# Reading a Helical Binder Against a TetR-Family Regulator

The target is a bacterial transcriptional regulator of the TetR family, a group of proteins that typically bind DNA and let go when a small molecule arrives. The sequence may be one domain of it.

Target sequence: MSNLTGYELTHKNIIDSGKKHFLKYGYERSNLRKICKDAGVTTGAFYRHFQDKEDLFVSLVQPLAEEILSFYAKFEKKSFESLDKNHTEKLAEINVNGSIESALYMFQRKEIFELLLYKAYGTKYDNFIEKLVELEDKNRKKAMQVFSDKKGEYINIPDETIHLLDHSYINALCEIVVHSKSENEVRTNANIVARFFNEGWRKLRGF

The site combines helical residues, among them Leu32, Arg33, Thr43, Gly44, Tyr47, Arg48 and Lys53, with loop residues Glu28 to Asn31 and Tyr121. It is rich in positive charge, with Glu28 as a negative exception and Leu32 and Tyr47 offering greasier surface.

The binder is a 77-residue minibinder that meets this site with two helices.

Starting binder sequence: SEEEIRILKEQFAKQLRKLPELKAKLAEAIASDDGSEESREKIRRLRFQIYDASEMASGLFEDLVAAIRAERRRRRR

Folding the sequences together gives this model.
């Protein structure tokens, strides 16, 4: 038999209050005592649920952060499987679909996405966008090595150029999520951006 | 309860220990202020951290007093 305890209700109230405060002020400038007051809980009750203010913030954003990384790993794996089979048409489809799927997922969770990417200063999620760019850089370099091995020719694109293009791509997708007003707008613009970058990379590597 | 009183005491002491460290960091940041927006933002952040710790300490003290009074009433029964 499922029981909603006073503990579970208090937990939810703290989370709801914390989310509102972090969205308004950012993590670092949010006042923990005021979060507790607005949640209708004592400071002692807060510490039965969370170790500190950062633990509260992390509980809000960590599921989305993990799912974003999971989407990345899933489509990275599919992309490298296509590279091994020389299915360049399928590679483009996987990359484009992955970008659209992840952007829609993030858009459906826009408030938590905003916390994670724009309100996390002072937490372990500070600079999460840069973590995504670094992952993209690593995978891009790995893909370029696979292409070079298969072609028997060295594909020489400087690391700094790879970083600039990956940074542009990731930021474009994040901007689409933050500024779009509908799922149709997200789908349309993510498709355009993903196709643009995929074709650009095809041209640079020669296939 | 006695467990609640213990937790409140521990958390109160923790907040009080933060204040001297933050105030020392603030003094250093003020002394190093070069007039840049980066320096001024660092000072603003430290001032808010001191404010946040002070507010939490006040809330913990109020809750501690209330918890002690409630425990005394229970023991008289």
């Amino acid at each position: 038999m499922s029981n909603l305890t006073g503990y579970e209700l208090t937990h939810k109230n703290i989370i709801d209050s914390g989310k509102k405060h972090f969205l308004k002020y950012g993590y670092e400038r949010s006042n923990l005592r005021k979060i507790c007051k607005d949640a209708g809980v004592t400071t002692g009750a807060f510490y039965r649920h969370f170790q500190d203010k950062e633990d509260l913030f992390v509980s809000l954003v960590q599921p989305l952060a993990e799912e974003i990384l999971s989407f990345y790993a899933k489509f990275e794996k599919k992309s490298f499987e296509s590279l091994d089979k020389n299915h360049t048409e399928k590679l483009a489809e996987i990359n484009v679909n992955g970008s659209i799927e992840s952007a829609l997922y993030m858009f459906q969770r826009k408030e938590i996405f905003e916390l994670l990417l724009y309100k996390a200063y002072g937490t372990k999620y500070d600079n999460f966008i840069e973590k995504l760019v670094e992952l993209e850089d690593k995978n891009r370099k790995k893909a370029m090595q696979v292409f070079s091995d298969k072609k028997g020719e060295y594909i020489n694109i400087p690391d700094e150029t790879i970083h600039l293009l990956d940074h542009s791509y990731i930021n474009a997708l994040c901007e689409i999520v933050v500024h779009s007003k509908s799922e149709n707008e997200v789908r349309t613009n993510a498709n355009i951006v993903a196709r643009f970058f995929n074709e650009g990379w095809r041209k640079l590597r020669g296939f | 309860s006695e467990e609640e009183i213990r937790i409140l005491k521990e958390q109160f002491a923790k907040q009080l220990r933060k204040l001297p460290e933050l105030k020392a960091k603030l003094a250093e940041a003020i002394a190093s202020d070069d007039g840049s927006e980066e320096s001024r933002e660092k000072i603003r952040r430290l001032r808010f951290q001191i404010y946040d710790a002070s507010e939490m300490a006040s809330g913990l003290f109020e809750d501690l007093v209330a918890a002690i009074r409630a425990e005394r009433r229970r023991r008289r029964r």

In the starting model, helix 2 does most of the work: Phe48 lies on the 28–31 loop, Met56 and Leu60 cover Tyr47, and acidic residues face Arg33 and Lys53. Every structure and every change in binding described here is a model's prediction; none has been observed in an experiment.

Each round applies one or more swaps to the parent sequence, the best design so far. Swaps predicted to improve it are kept and define a new parent; all others are dropped.

## Round 1

Problem: Phenylalanine 48 to tyrosine, on helix 2. The phenylalanine packs against target residues Glu28, Arg29, Ser30 and Asn31. Does this swap weaken the interaction between the binder and the target?

Solution: No, the interaction is predicted to tighten, and the swap is kept. Tyr48 still packs on Glu28 and Arg29, and its side chain now hydrogen-bonds to the backbone of Arg29. Binder residues Tyr51 and Asp52 lose contacts with Asn31 and Leu32. Probably the added hydroxyl pays for these losses while the aromatic ring is retained.

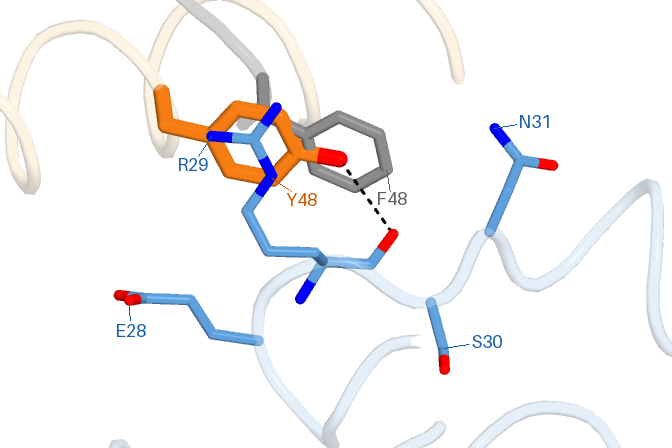
Phenylalanine 48 to tyrosine, with the old side chain in gray, the new one in orange and target residues Glu28, Arg29, Ser30 and Asn31 in blue. Only one of the repeated predictions is pictured each time, with dashes for its possible hydrogen bonds; only those that persist from model to model count as bonds in the text.

## Round 2

Problem: Three helix 2 swaps: arginine 45 to isoleucine, glutamine 49 to glutamate and glutamate 55 to tryptophan. Arg45 forms a salt bridge with Glu28 and a hydrogen bond with Tyr121, Gln49 sits at the edge of Glu28, and Glu55 pairs with Arg33 and hydrogen-bonds to Asn31. Does the binder bind the target better with all three?

Solution: No, far worse by prediction, and the parent sequence stands. The model cannot place the variant reliably, so there are no new contacts to read. Two charged partners are lost and Glu49 brings a negative charge near Glu28, which may all hurt, but the trio cannot be separated.

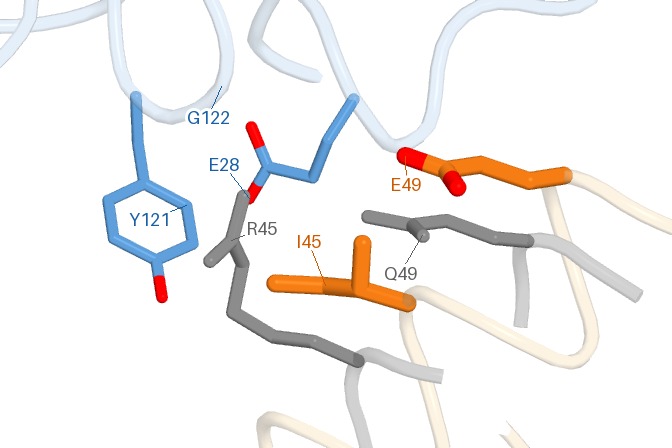
Arginine 45 to isoleucine and glutamine 49 to glutamate, near target residues Glu28, Tyr121 and Gly122.

## Round 3

Problem: Glutamate 3 to aspartate on helix 1, with methionine 56 to tyrosine and glycine 59 to tyrosine on helix 2. Glu3 forms a salt bridge with Arg48, Met56 packs on Leu32, Arg33 and Tyr47, and Gly59 lies just beside Arg33. Would you expect these swaps to destabilise the binder–target complex?

Solution: Yes, the complex is predicted to be strongly destabilised, and the parent is unchanged. No dependable binding pose emerges. Two bulky rings entering a close-fitting stretch of helix 2 are a plausible cause, though no single swap is isolated.

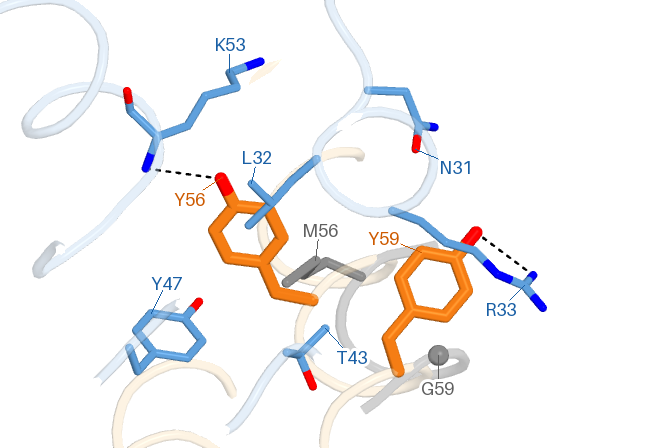
Methionine 56 to tyrosine and glycine 59 to tyrosine, with target residues Asn31, Leu32, Arg33, Thr43, Tyr47 and Lys53.

## Round 4

Problem: Isoleucine 7 to leucine and glutamine 15 to phenylalanine on helix 1, plus tyrosine 48 to lysine on helix 2. Ile7 and Gln15 make only light contact around Tyr47, while Tyr48 holds Glu28 and Arg29. Classify the effect on interface affinity: enhancing, neutral, or detrimental?

Solution: Detrimental, by a large predicted margin, so the swaps are dropped. The modelled pose is again unreliable. Lysine 48 gives up the aromatic ring and puts positive charge near Arg29, a likely but unproven contributor.

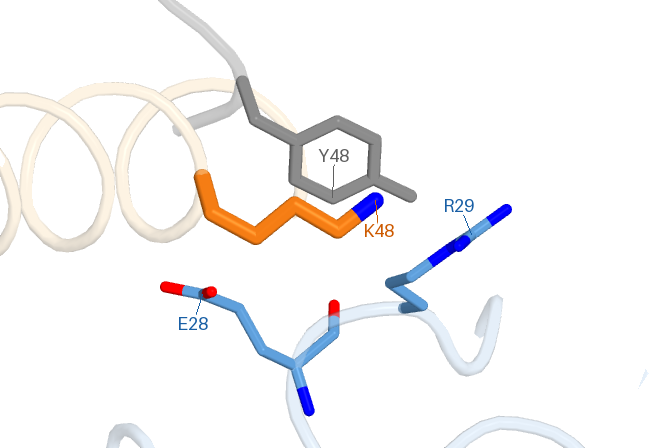
Tyrosine 48 to lysine, near target residues Glu28 and Arg29.

## Round 5

Problem: Glutamate 3 to phenylalanine, arginine 45 to aspartate and tyrosine 48 to alanine. The originals supply, in turn, a salt bridge to Arg48, the Glu28 and Tyr121 contacts, and the packing and hydrogen bond at Arg29. Do these swaps weaken the interaction between the binder and the target?

Solution: Yes, it is predicted to weaken, and the parent stays. The binder shifts: Phe3 packs on Arg48, and Glu4 gains a salt bridge with Arg48 and packing on Gly44. Asp45 and Ala48 hold nothing steadily. The helix 1 gains probably cannot replace what helix 2 gives up at the loop.

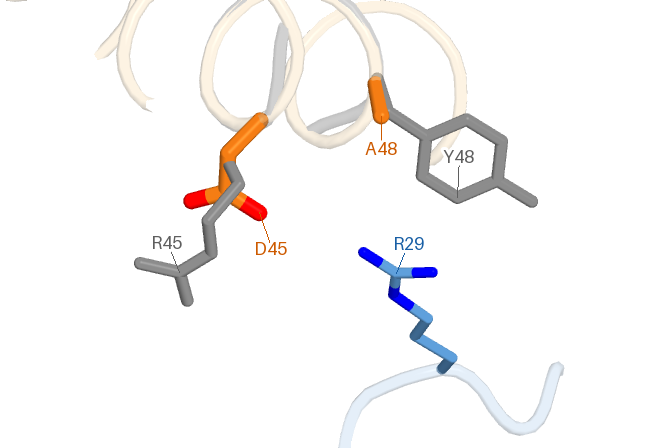
Arginine 45 to aspartate and tyrosine 48 to alanine, with the old binder laid onto the new pose and target residue Arg29 drawn.

## Round 6

Problem: Aspartate 52 to asparagine, alone, on helix 2. In the current parent model Asp52 has no steady target contact, although it paired with Lys53 in the starting one. Does the binder bind the target better with this swap?

Solution: No, far worse by prediction, and aspartate remains. The variant has no trustworthy pose. The parent's contacts do not explain so large a drop; the loss of a negative charge near Lys53 is one possibility.

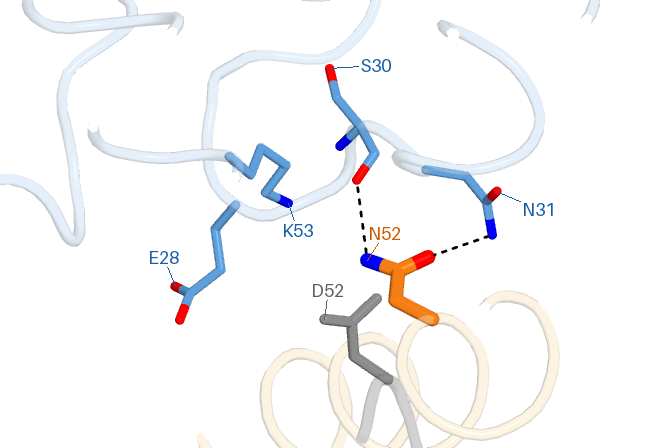
Aspartate 52 to asparagine, with target residues Glu28, Ser30, Asn31 and Lys53.

## Round 7

Problem: Glutamate 41 to alanine and alanine 57 to valine, both on helix 2. Glu41 only grazes Tyr121, and Ala57 has no steady target contact. Would you expect the pair to destabilise the binder–target complex?

Solution: Yes, the complex is predicted to be destabilised, and both swaps are dropped. Neither new residue touches the target steadily, but the surroundings rearrange. Arg45 loses Glu28 and Tyr121, while Arg44 reaches Tyr121 and Asp126, and Gln15 packs on Tyr47. The contacts do not say which swap is responsible.

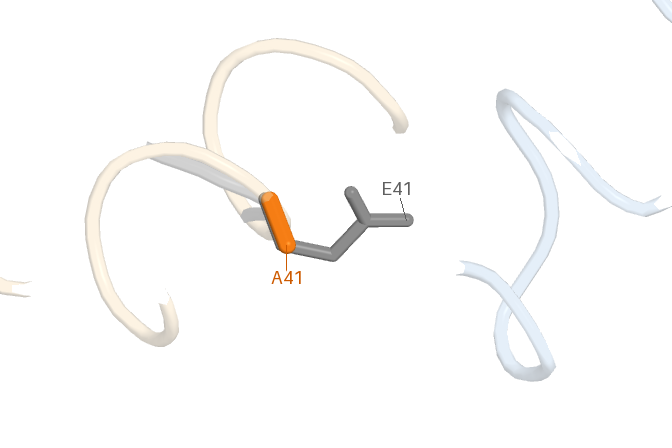
Glutamate 41 to alanine, with the old binder laid onto the new pose and no target residue close enough to be drawn.

## Round 8

Problem: Tyrosine 48 to tryptophan and glycine 59 to aspartate. Tyr48 packs on Glu28 and Arg29 and bonds to the latter's backbone; Gly59 sits at the edge of Arg33. Classify the effect on interface affinity: enhancing, neutral, or detrimental?

Solution: Detrimental, with a large predicted loss, so the parent is kept. No reliable pose is found. Tryptophan is aromatic but larger and without tyrosine's hydroxyl, which may matter; the part played by Asp59 is unknown.

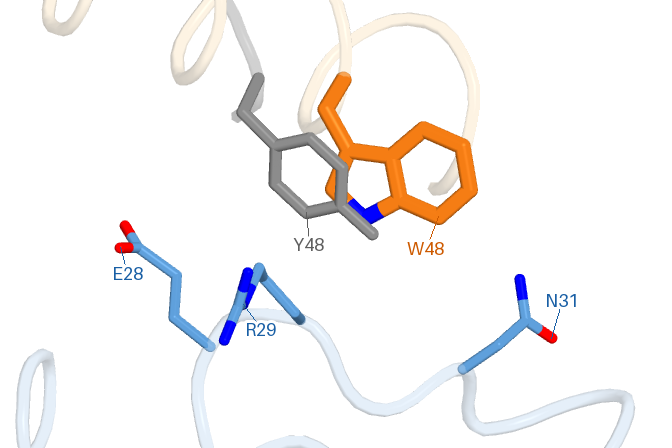
Tyrosine 48 to tryptophan, near target residues Glu28, Arg29 and Asn31.

## Round 9

Problem: Glutamate 3 to phenylalanine and glutamate 41 to aspartate. Glu3 has its salt bridge with Arg48, and Glu41 only grazes Tyr121. Do these swaps weaken the interaction between the binder and the target?

Solution: No, it is predicted to strengthen, and both swaps join the parent sequence. Phe3 packs on Tyr47 and Arg48, Ser1 hydrogen-bonds to Arg48, and Glu4 packs on Gly44 and forms a salt bridge with Arg48. Asp41 has no steady contact. Perhaps Phe3 adds aromatic surface while Glu4 takes over the charge pairing, though the two swaps are not tested apart here.

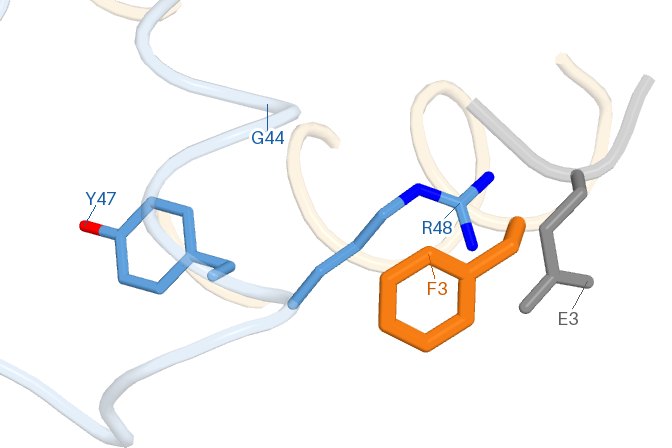
Glutamate 3 to phenylalanine, with target residues Gly44, Tyr47 and Arg48.

## Round 10

Problem: Lysine 14 to arginine, arginine 45 to tryptophan and glutamate 62 to lysine. Lys14 lies near the target's Asp52, Arg45 holds Glu28 and Tyr121, and Glu62 forms a salt bridge with Arg33. Does the binder bind the target better with all three?

Solution: No, much worse by prediction, and none is kept. The pose cannot be trusted. Lysine 62 would set positive charge against Arg33, a likely penalty, but the trio leaves the blame shared.

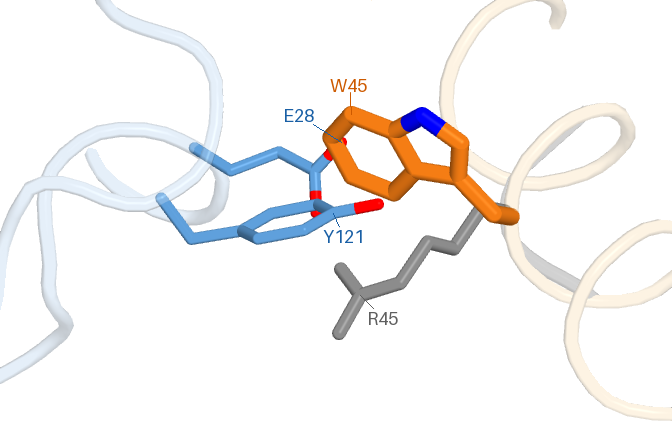
Arginine 45 to tryptophan, with the variant laid onto the earlier design's pose and target residues Glu28 and Tyr121 drawn.

## Round 11

Problem: Phenylalanine 3 back to glutamate, alone. Phe3 packs on Tyr47 and Arg48. Would you expect the swap to destabilise the binder–target complex?

Solution: Yes, it is predicted to be strongly destabilised, and Phe3 stays. Glu3 finds no steady contact, and the Arg48 contacts of Ser1 and Glu4 disappear. Asp41 and Met56 gain contacts with Tyr121 and Tyr47, evidently not enough. In this background, losing the aromatic surface probably costs more than the extra charge returns.

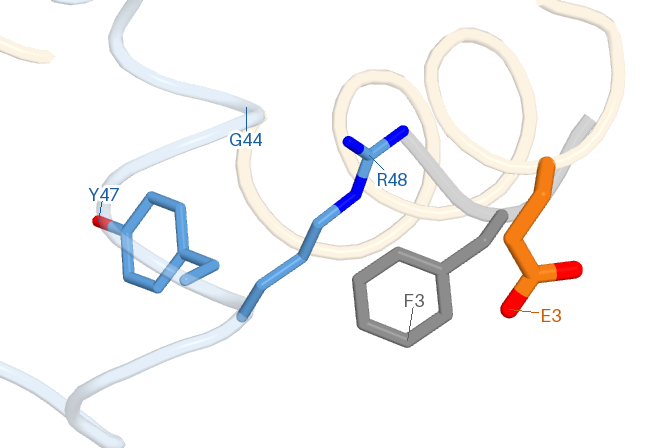
Phenylalanine 3 to glutamate, with target residues Gly44, Tyr47 and Arg48.

## Round 12

Problem: Glutamate 4 to aspartate, glutamine 11 to phenylalanine and methionine 56 to leucine. Glu4 packs on Gly44 and pairs with Arg48, Gln11 packs on Tyr47, and Met56 packs on Leu32 and Arg33. Classify the effect on interface affinity: enhancing, neutral, or detrimental?

Solution: Detrimental, and strongly so by prediction; the parent stands. There is no dependable pose. Each swap changes the size of a side chain already in contact, which may upset the fit, but the contacts do not single one out.

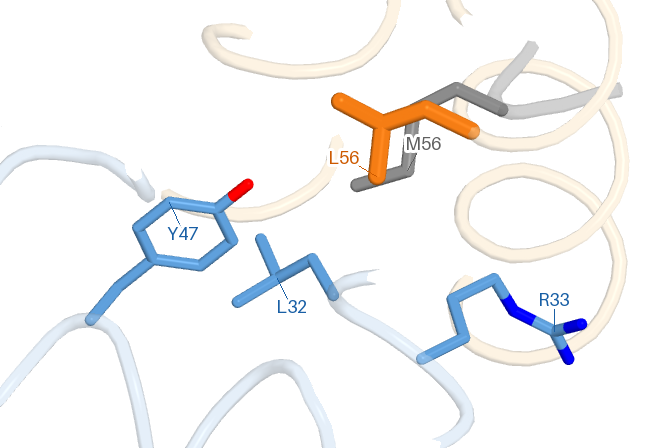
Methionine 56 to leucine, with the variant laid onto the earlier design's pose and target residues Leu32, Arg33 and Tyr47 drawn.

## Round 13

Problem: Phenylalanine 3 to glutamate again, now with isoleucine 7 to histidine and arginine 45 to serine. Phe3 packs on Tyr47 and Arg48, Ile7 packs on Tyr47, and Arg45 holds Glu28 and Tyr121. Do these swaps weaken the interaction between the binder and the target?

Solution: No, it is predicted to tighten, and all three are kept. The binder shifts. Glu3 forms a salt bridge with Arg48, and His7 packs on Tyr47 and Arg48 while hydrogen-bonding to the backbone of Gly44. Ser45 hydrogen-bonds to Glu28, which Arg44 now pairs with. His7, both polar and aromatic, may make up for Phe3, but the share due to Ser45 is unresolved.

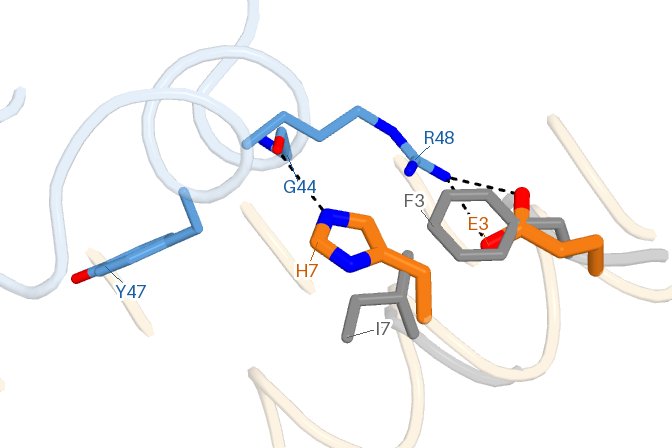
Isoleucine 7 to histidine and phenylalanine 3 to glutamate, with the old binder laid onto the new pose and target residues Gly44, Tyr47 and Arg48 drawn.

## Round 14

Problem: Aspartate 52 to asparagine and arginine 76 to alanine. Asp52 now hydrogen-bonds to the backbone of Leu32 and forms a salt bridge with Lys53; Arg76 has no steady contact. Does the binder bind the target better with the pair?

Solution: No, worse by prediction, so neither is kept. Asn52 keeps the bond to Leu32 but loses the salt bridge, as expected of a neutral side chain. That is the likely reason, although Arg76 changes too.

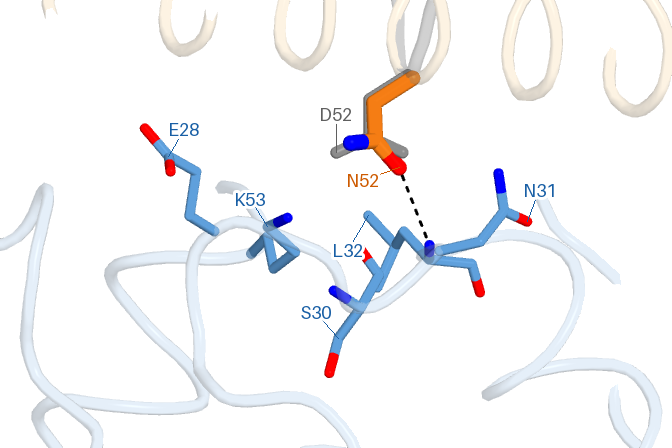
Aspartate 52 to asparagine, with target residues Glu28, Ser30, Asn31, Leu32 and Lys53.

## Round 15

Problem: Glutamate 55 to tryptophan, alone. Glu55 packs on Arg33. Would you expect the swap to destabilise the binder–target complex?

Solution: Yes, strongly, according to the prediction, and glutamate stays. No reliable pose survives. Tryptophan removes a negative charge beside Arg33 and adds bulk, and either could be the cause.

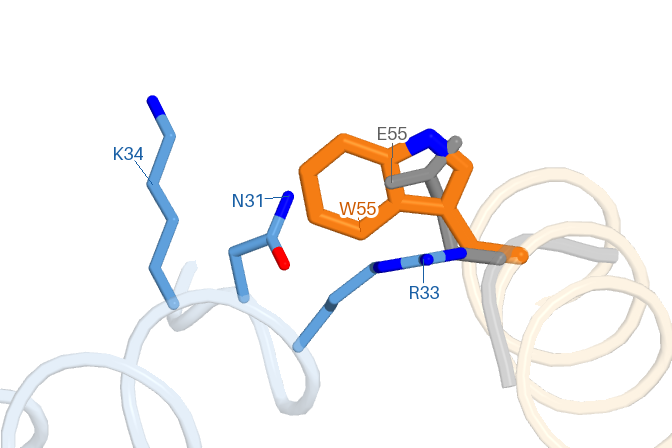
Glutamate 55 to tryptophan, with target residues Asn31, Arg33 and Lys34.

## Round 16

Problem: Leucine 16 to arginine, on helix 1. Leu16 has no steady target contact. Classify the effect on interface affinity: enhancing, neutral, or detrimental?

Solution: Neutral, by prediction, so the parent sequence is left as it is. Arg16 does not touch the target steadily either, which fits the result. Arg44 loses its salt bridge with Glu28, at no evident cost.

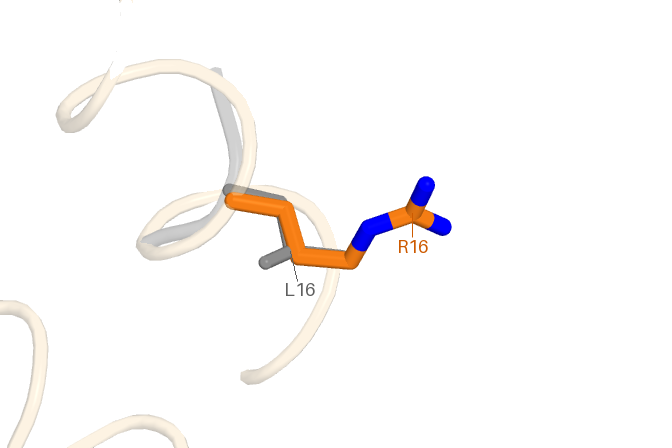
Leucine 16 to arginine, with no target residue close enough to be drawn.

## The resulting design

The best design is the parent set in round 13, predicted to bind far better than the start. It differs by four swaps: isoleucine 7 to histidine, glutamate 41 to aspartate, arginine 45 to serine and phenylalanine 48 to tyrosine.

Final binder sequence: SEEEIRHLKEQFAKQLRKLPELKAKLAEAIASDDGSEESRDKIRSLRYQIYDASEMASGLFEDLVAAIRAERRRRRR

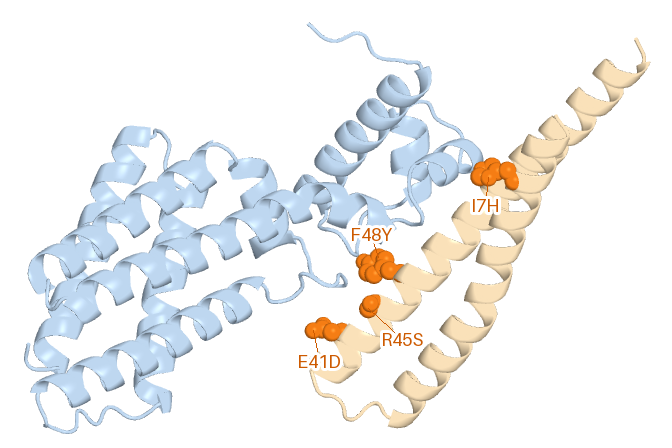
The whole final complex, with the target in pale blue, the binder in pale orange and the side chains that differ from the start as orange spheres.

## What this target wants from a binder

The predictions favor acidic side chains facing the target's positive patches. Asp52 is the clearest case, since asparagine loses both alone and in company. Glu55 serves Arg33, and tryptophan there fails even by itself. Glu62 also faces Arg33, and Glu3 and Glu4 face Arg48, though the evidence on these is less direct.

At the 28–31 loop, position 48 favors tyrosine: it beats phenylalanine in a clean comparison, while lysine, alanine and tryptophan appear only in losing combinations. Beside it, position 45 accepts arginine or serine near Glu28; isoleucine, aspartate and tryptophan all come with losses.

Around Tyr47, the predictions favor His7 and Met56, with Gln11, Gln15 and Leu60 completing the surface. Position 3 depends on its neighbours: glutamate fails alone after phenylalanine, yet succeeds alongside His7 and Ser45.

What to avoid is neutralising the acids that face Arg33 and Lys53, and, more tentatively, placing bulk at Gly59 or positive charge near Arg29 and Arg33. Position 16, away from the contacts, seems free to vary.